User: The target is the Clp protease adapter protein ClpS: MTEHGFADVADPVVAPAKEKQKKRENKKQPRYNVILWDDDDHSYDYVIGMMRKLFGHTIDRGFVIARQVDSQGKAICLTTTMEHAELKRDQIHAFGKDRHIDRCKGSMKATIEPAPGE

The starting binder is a nanobody: QVQLVESVGGLVQPGDSLRLSCAASGPNSNPKVMAWFRQVPGKEREFVSHITSEGYTYYADSVEGRFTISRDSAKRTVYLQMNTLAPEDTAAYYCAADEILTLRQSKNDNWASWGQGTLVTVSS

The predicted pose of the binder on its target:
């Protein structure tokens, strides 16, 4: 009987602890702003609804964002990691037209940009 | 289409207060948004303030902190409380209403219904 250890040893389970460590070490990622741009063919309700559905913003915060887009031409929806900002920009672009405005042809426009400082 | 009737304006002194009202009548629907605009003769009509049926308000920079818009849904009436009036506030004030608040609310062509206007004069 020859014993060279055991051939049926499963690989160690590494997922939970190592994933926590990697996430902790990556928390200093660069920050990006998701920018929503002015659009004459969308309503405040459209922006408020989109902010709630895509970003989990309150109705009040959604209204502030809509007002900023209206009055200042743009607003920051979220400051986050680059990959998350790219996802949110793409979700805005896919949100669809404002059904209450007949002339509306599609989604609003968004961009991402590095957050200033830090 | 809703019909809008403003209250009588007035002649006041600098520093005085004045309250305007605008009553909506006609179809059974409440307007989603009501607003005030003003126009100095020879100038374009400018946005003053709006209020939604949910109670959200917005003000032009020139009046923020001095004017307050409010709404009584039971009376179908919007109010503009104008405090600390100055000669530059002299204008014809117009009530407006619409069923959709768009990202173009500062533009005259964005509003479905208008009142006749009422004159507010602040002596110099």
């Amino acid at each position: 009987m020859t014993e060279h250890g055991f051939a049926d040893v499963a690989d160690p389970v590494v997922a939970p602890a190592k994933e926590k460590q990697k996430k902790r070490e990556n928390k200093k990622q660069p920050r990006y702003n998701v920018i929503l741009w002015d659009d004459d063919d969308h309503s405040y309700d459209y922006v408020i609804g989109m902010m709630r559905k895509l970003f989990g913003h309150t109705i009040d915060r959604g209204f502030v964002i809509a007002r900023q887009v209206d009055s200042q031409g743009k607003a920051i929806c979220l400051t986050t990691t680059m990959e998350h900002a790219e996802l949110k920009r793409d979700q805005i672009h896919a949100f669809g037209k404002d059904r209450h405005i007949d002339r509306c042809k599609g989604s609003m426009k968004a961009t991402i940009e590095p957050a200033p400082g830090e | 289409q809703v019909q809008l009737v403003e209250s009588v304006g007035g002649l006041v002194q600098p520093g005085d207060s004045l309250r305007l009202s605008c009553a909506a009548s006609g179809p059974n629907s409440n307007p989603k948004v009501m607003a005030w605009f003003r126009q100095v003769p020879g100038k374009e009509r400018e946005f003053v303030s709006h209020i939604t049926s949910e109670g959200y308000t917005y003000y032009a920079d020139s009046v923020e902190g001095r004017f307050t818009i409010s709404r009584d849904s039971a009376k179908r009436t919007v109010y503009l409380q104008m405090n600390t009036l100055a000669p530059e506030d002299t204008a014809a004030y117009y009530c407006a209403a619409d069923e959709i608040l768009t990202l173009r609310q500062s533009k005259n062509d964005n509003w479905a219904s208008w009142g006749q206007g009422t004159l507010v004069t602040v002596s110099s």

How does it sit?

Reply: Every structure and every statement about binding here is computed, not measured. With both chains numbered sequentially, the binder's CDR3 residues L101 and L103 pair backbone to backbone with target Y44 and H42. In CDR2, Y56 and Y58 rest against the target helix running from I59 to R67, while K32 in CDR1 forms a salt bridge with target D45.

User: Binder I100, in CDR3, packs against target H100 and I101. Would I100F tighten or loosen the grip?

Reply: Loosen it, the predictions say. No reliable pose emerges, perhaps because the ring is too bulky for this spot.

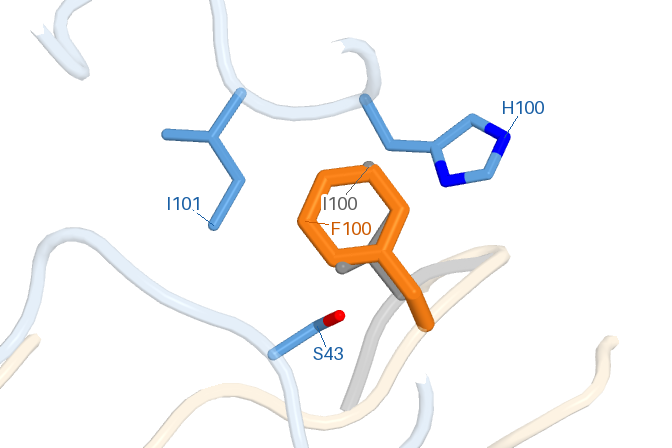
I100F near target S43, H100 and I101, with the old side chain gray, the new one orange and target residues blue. Only one of the repeated predictions is pictured each time, with dashes for its possible hydrogen bonds; the description keeps to bonds found in a majority of the models.

User: Binder L101 also lies against the side chain of target Y44. Is binding diminished in the L101V mutant?

Reply: Yes, predicted binding is diminished, and the pose becomes uncertain. Valine may be too short to cover the ring.

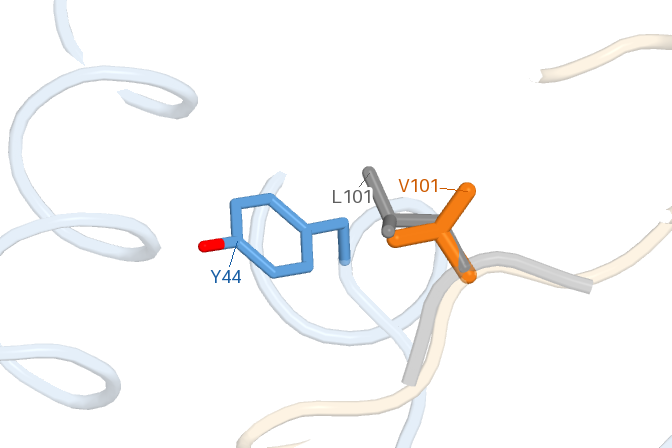
L101V beside target Y44.

User: Binder Y56 touches target I59, D60 and F63 and hydrogen-bonds to D60, while L101 holds target Y44. Is binding lost with Y56M/L101T?

Reply: Yes, modelled binding declines, with no dependable pose. An aromatic ring, its hydroxyl and a leucine all go at once, so neither replacement can be singled out.

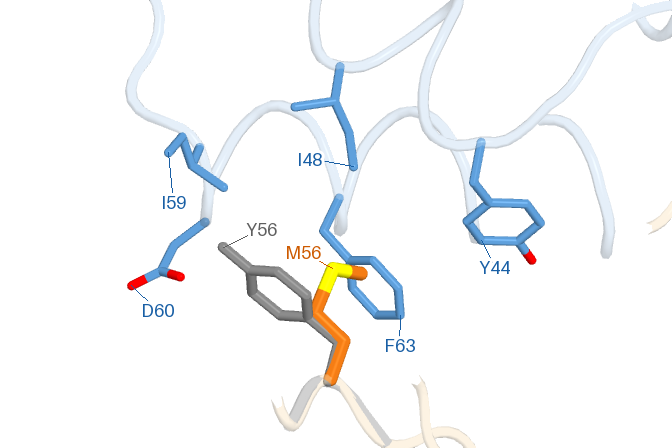
Y56M, with the mutant laid onto the earlier pose, near target Y44, I59, D60 and F63.

User: Binder L103 nestles among target H42, Y44, V47, A66 and M108. Would L103N tighten or loosen the grip?

Reply: It is expected to loosen it, and the binder finds no convincing placement. A polar amide probably suits this largely hydrophobic pocket poorly.

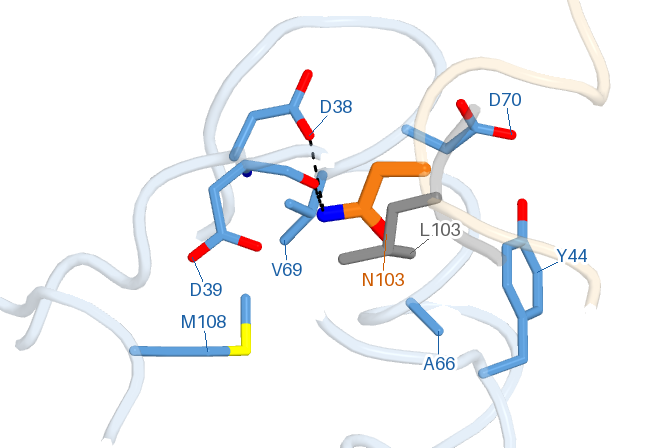
L103N among target Y44, A66, V69 and M108.

User: Binder Y58 leans on target R67. Is binding diminished with Y58N?

Reply: No; predicted binding is enhanced. Asparagine still touches R67, and the backbone of binder T57 gains a hydrogen bond to it, though binder I100 loses target I101. The smaller side chain may let CDR2 settle closer. This becomes the best design so far, and the base for further replacements.

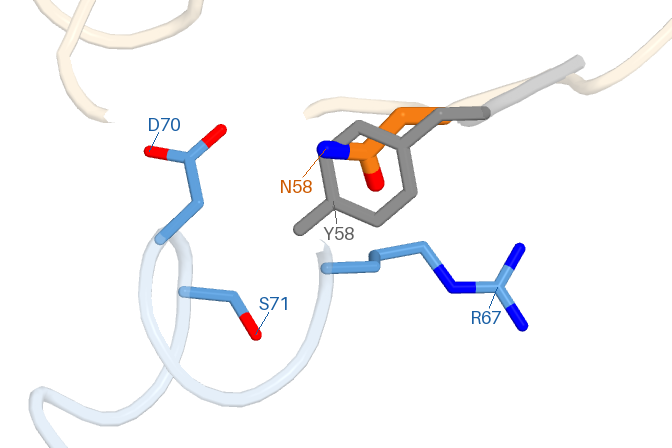
Y58N near target R67, D70 and S71.

User: Binder K107, in CDR3, forms a salt bridge with target D38 and a hydrogen bond to the backbone of target D70. Is binding lost with K107R?

Reply: No, it's preserved at about the same predicted level. Arginine keeps the bridge but not the hydrogen bond. Binder R104 switches its own bridge from target D40 to D38, and its backbone bonds to D70, so gains and losses may cancel. K107 stays.

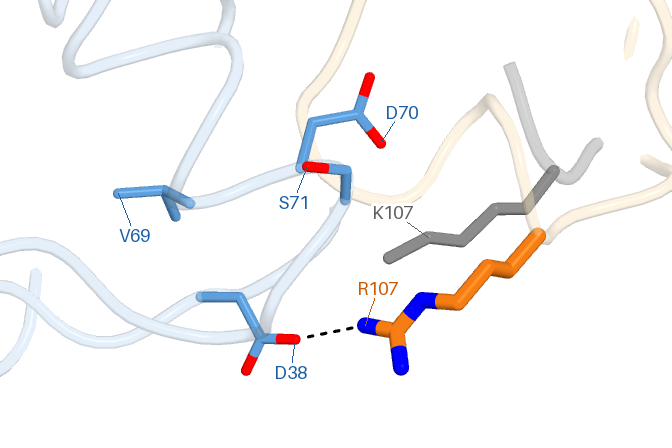
K107R near target D38, V69 and D70.

User: Would L101M, replacing the binder leucine on target Y44, tighten or loosen the grip?

Reply: Loosen it, by prediction, leaving no trustworthy pose. Methionine is hydrophobic too, which suggests that leucine's shape matters.

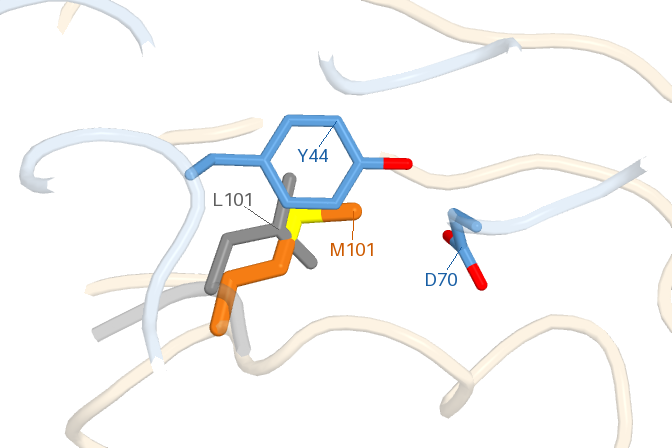
L101M near target Y44 and D70.

User: Binder Y56 now contacts target D60 and F63, hydrogen-bonding to D60. Is binding diminished with Y56N?

Reply: Yes, computed binding is diminished, and the pose is unresolved. Asparagine can form hydrogen bonds but probably lacks the ring's reach and packing surface.

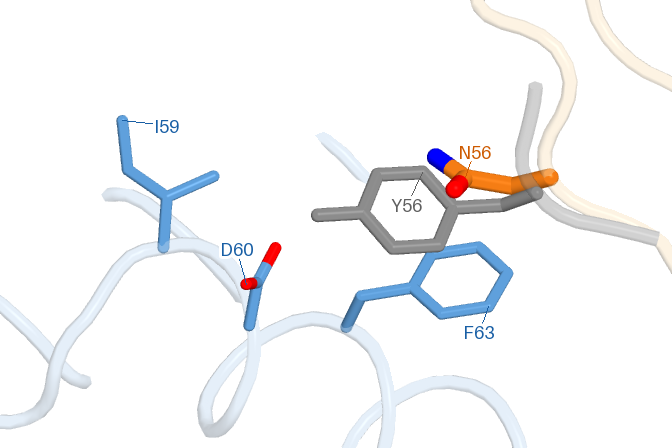
Y56N near target I59, D60 and F63.

User: Binder S106, in CDR3, hydrogen-bonds to target D70. Is binding lost with S106T?

Reply: No, it's predicted to be preserved, about unchanged. Threonine keeps the bond and adds packing against D70, apparently to little effect. S106 stays.

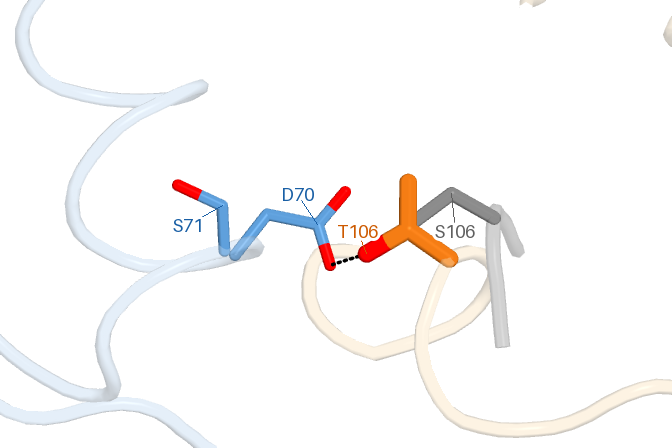
S106T near target D70 and S71.

User: Binder R104, in CDR3, rests on target D40 and forms a salt bridge with it. Would R104G tighten or loosen the grip?

Reply: Tighten it, and greatly, in the model. The bridge goes, but glycine's backbone hydrogen-bonds to target D70. Binder L103 trades target V47 and A66 for D70, and binder T102 meets target I101. Having no side chain probably lets the loop reseat. The best design so far is now Y58N/R104G.

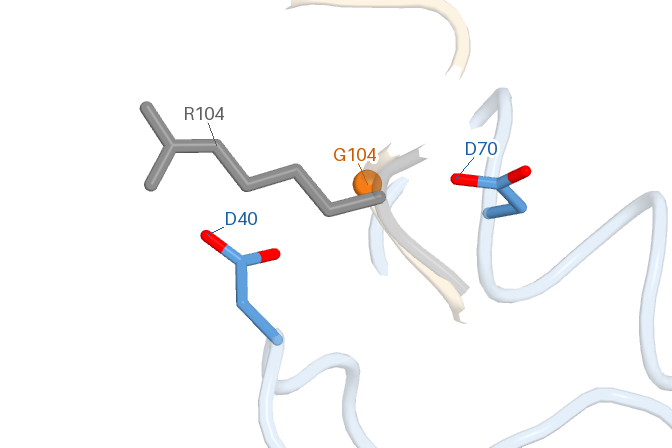
R104G near target D40 and D70.

User: Binder N58 sits against target R67. Is binding diminished by the reversal N58Y?

Reply: Yes, predicted binding is diminished. Tyrosine touches both R67 and target S71, so lost contact doesn't explain it, but the preference for asparagine holds a second time.

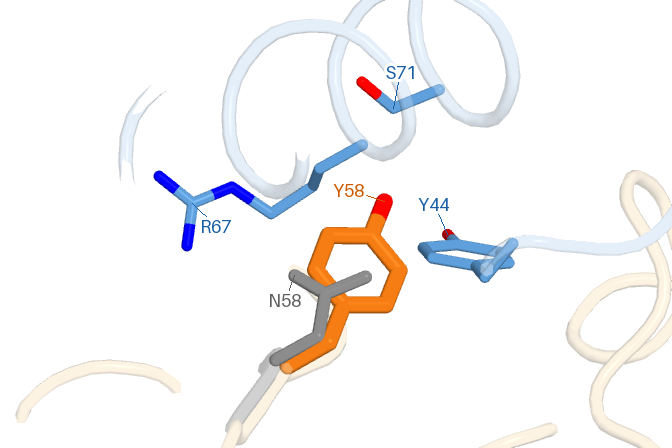
N58Y near target Y44, R67 and S71.

User: Binder L101 covers target Y44, and binder T102 touches target I101. Is binding lost with L101A/T102A?

Reply: Yes, modelled binding declines sharply. A101 keeps the backbone bond to Y44 but not the packing, and A102 only grazes the target. Binder H50 meets Y44, while binder E54 comes close to the like-charged target D45. Lost packing is a plausible cause, though the two replacements can't be separated.

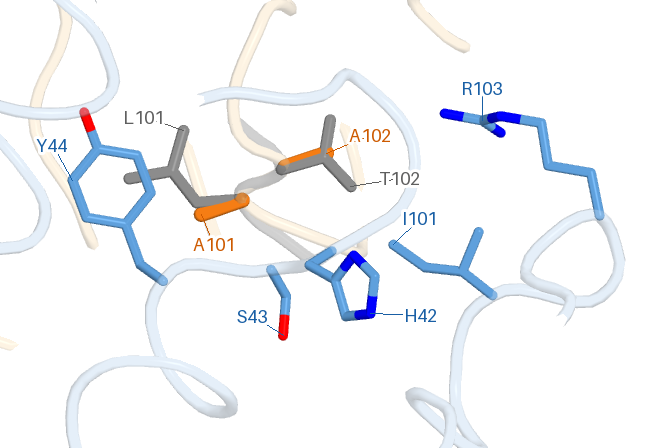
L101A/T102A near target H42, S43, Y44 and I101.

User: Binder G104 bonds to target D70 through its backbone. Would G104Y tighten or loosen the grip?

Reply: It is predicted to loosen it greatly. Tyrosine lies on target D40, the D70 bond disappears, and binder L103 returns to target V47 and A66. That resembles the arrangement with arginine, suggesting that a bulky side chain blocks the loop's better seat.

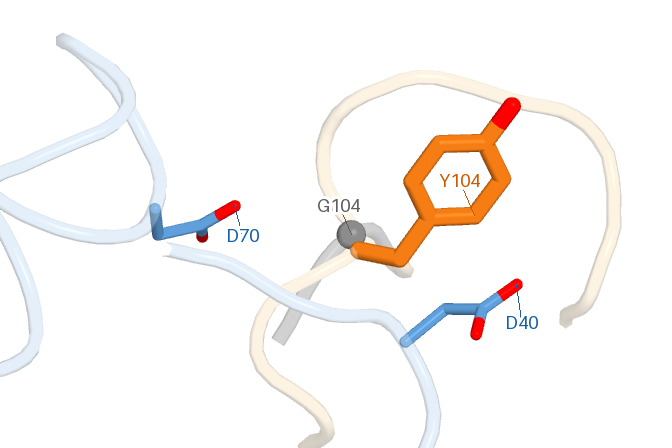
G104Y near target D40 and D70.

User: Binder Y56 currently touches target I59, D60 and F63, with its hydrogen bond to D60. Is binding diminished with Y56L?

Reply: Yes, expected binding is diminished. Leucine keeps only F63, so hydrophobic bulk alone seems a poor substitute for the ring and hydroxyl.

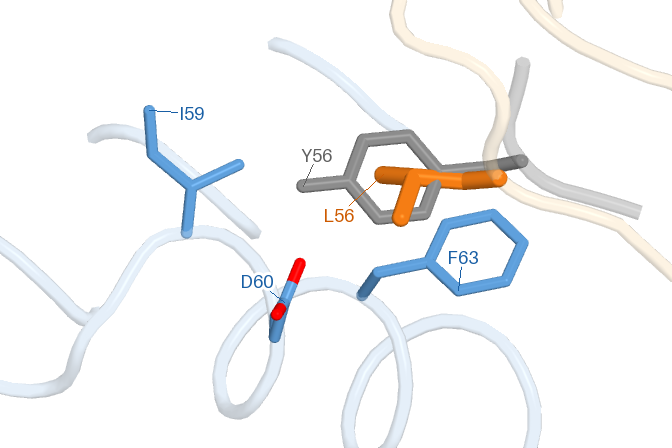
Y56L near target I59, D60 and F63.

User: Is binding lost with L101D, at the binder leucine that lies on target Y44?

Reply: Yes, predicted binding declines steeply, and no credible pose remains. Burying a carboxylate against an aromatic ring is probably costly, especially near the acidic target D45.

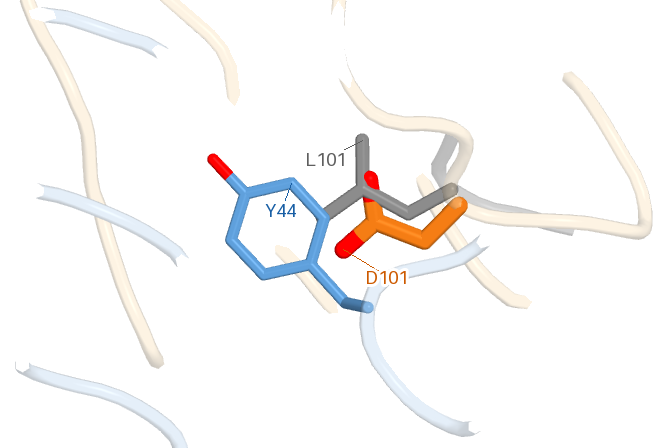
L101D beside target Y44.

User: Binder G104 and K107 both hydrogen-bond to target D70, and K107 bridges to target D38. Would G104A/K107H tighten or loosen the grip?

Reply: Loosen it considerably, according to the predictions. A104 rests on target D40 without the D70 bond, binder L103 slips back to target V47 and A66, and H107 makes no lasting contact. Crowding at 104, lost charge at 107, or both could be responsible.

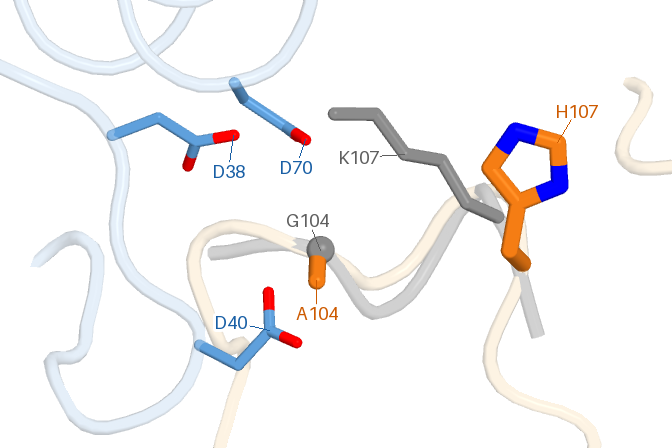
G104A/K107H near target D38, D40 and D70.

User: Binder S106 now just brushes target D70, while K107 holds target D38 and the D70 backbone. Is binding diminished with S106T/K107R?

Reply: No; computed binding is enhanced, and both replacements are kept. T106 still only brushes D70, but R107 keeps the backbone bond and forms salt bridges with target D38, D40 and D70. Each replacement alone made little difference with R104 present. Removing that arginine may have freed the acidic cluster for R107, though threonine's share is unknown.

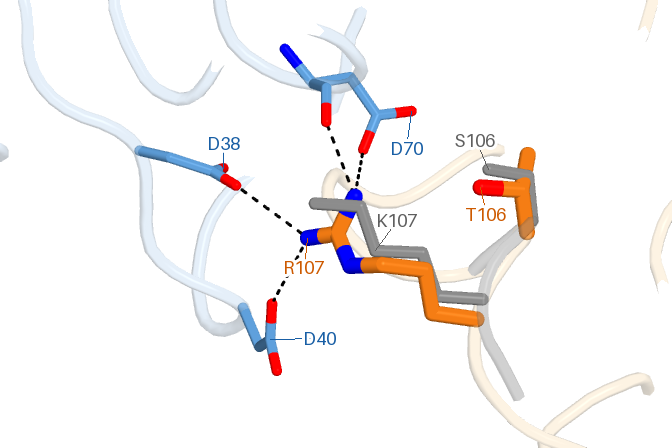
S106T/K107R near target D38, D40 and D70.

User: Which design is best overall?

Reply: Y58N/R104G/S106T/K107R, which has a confidently modelled interface and is predicted to bind far better than the start: QVQLVESVGGLVQPGDSLRLSCAASGPNSNPKVMAWFRQVPGKEREFVSHITSEGYTNYADSVEGRFTISRDSAKRTVYLQMNTLAPEDTAAYYCAADEILTLGQTRNDNWASWGQGTLVTVSS

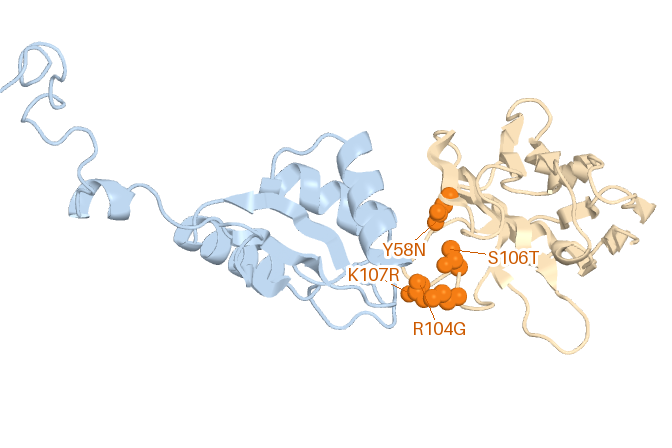
The whole final complex, target pale blue and binder pale orange, with side chains that differ from the start as orange spheres.

User: What does this target want from a binder?

Reply: The predictions favor a CDR3 whose backbone pairs with target H42 and Y44, with leucine at binder 101 covering Y44 and leucine at 103 tucked against H42, Y44 and M108. They favor glycine at binder 104, bonding to target D70, and with it arginine at 107 facing target D38, D40 and D70, alongside threonine at 106. In CDR2, they prefer tyrosine at 56 against target I59, D60 and F63, and asparagine over tyrosine at 58 beside target R67.

They argue against phenylalanine at binder 100, shorter, unbranched or acidic side chains at 101, a polar amide at 103, bulk at 104, and giving up the tyrosine at 56.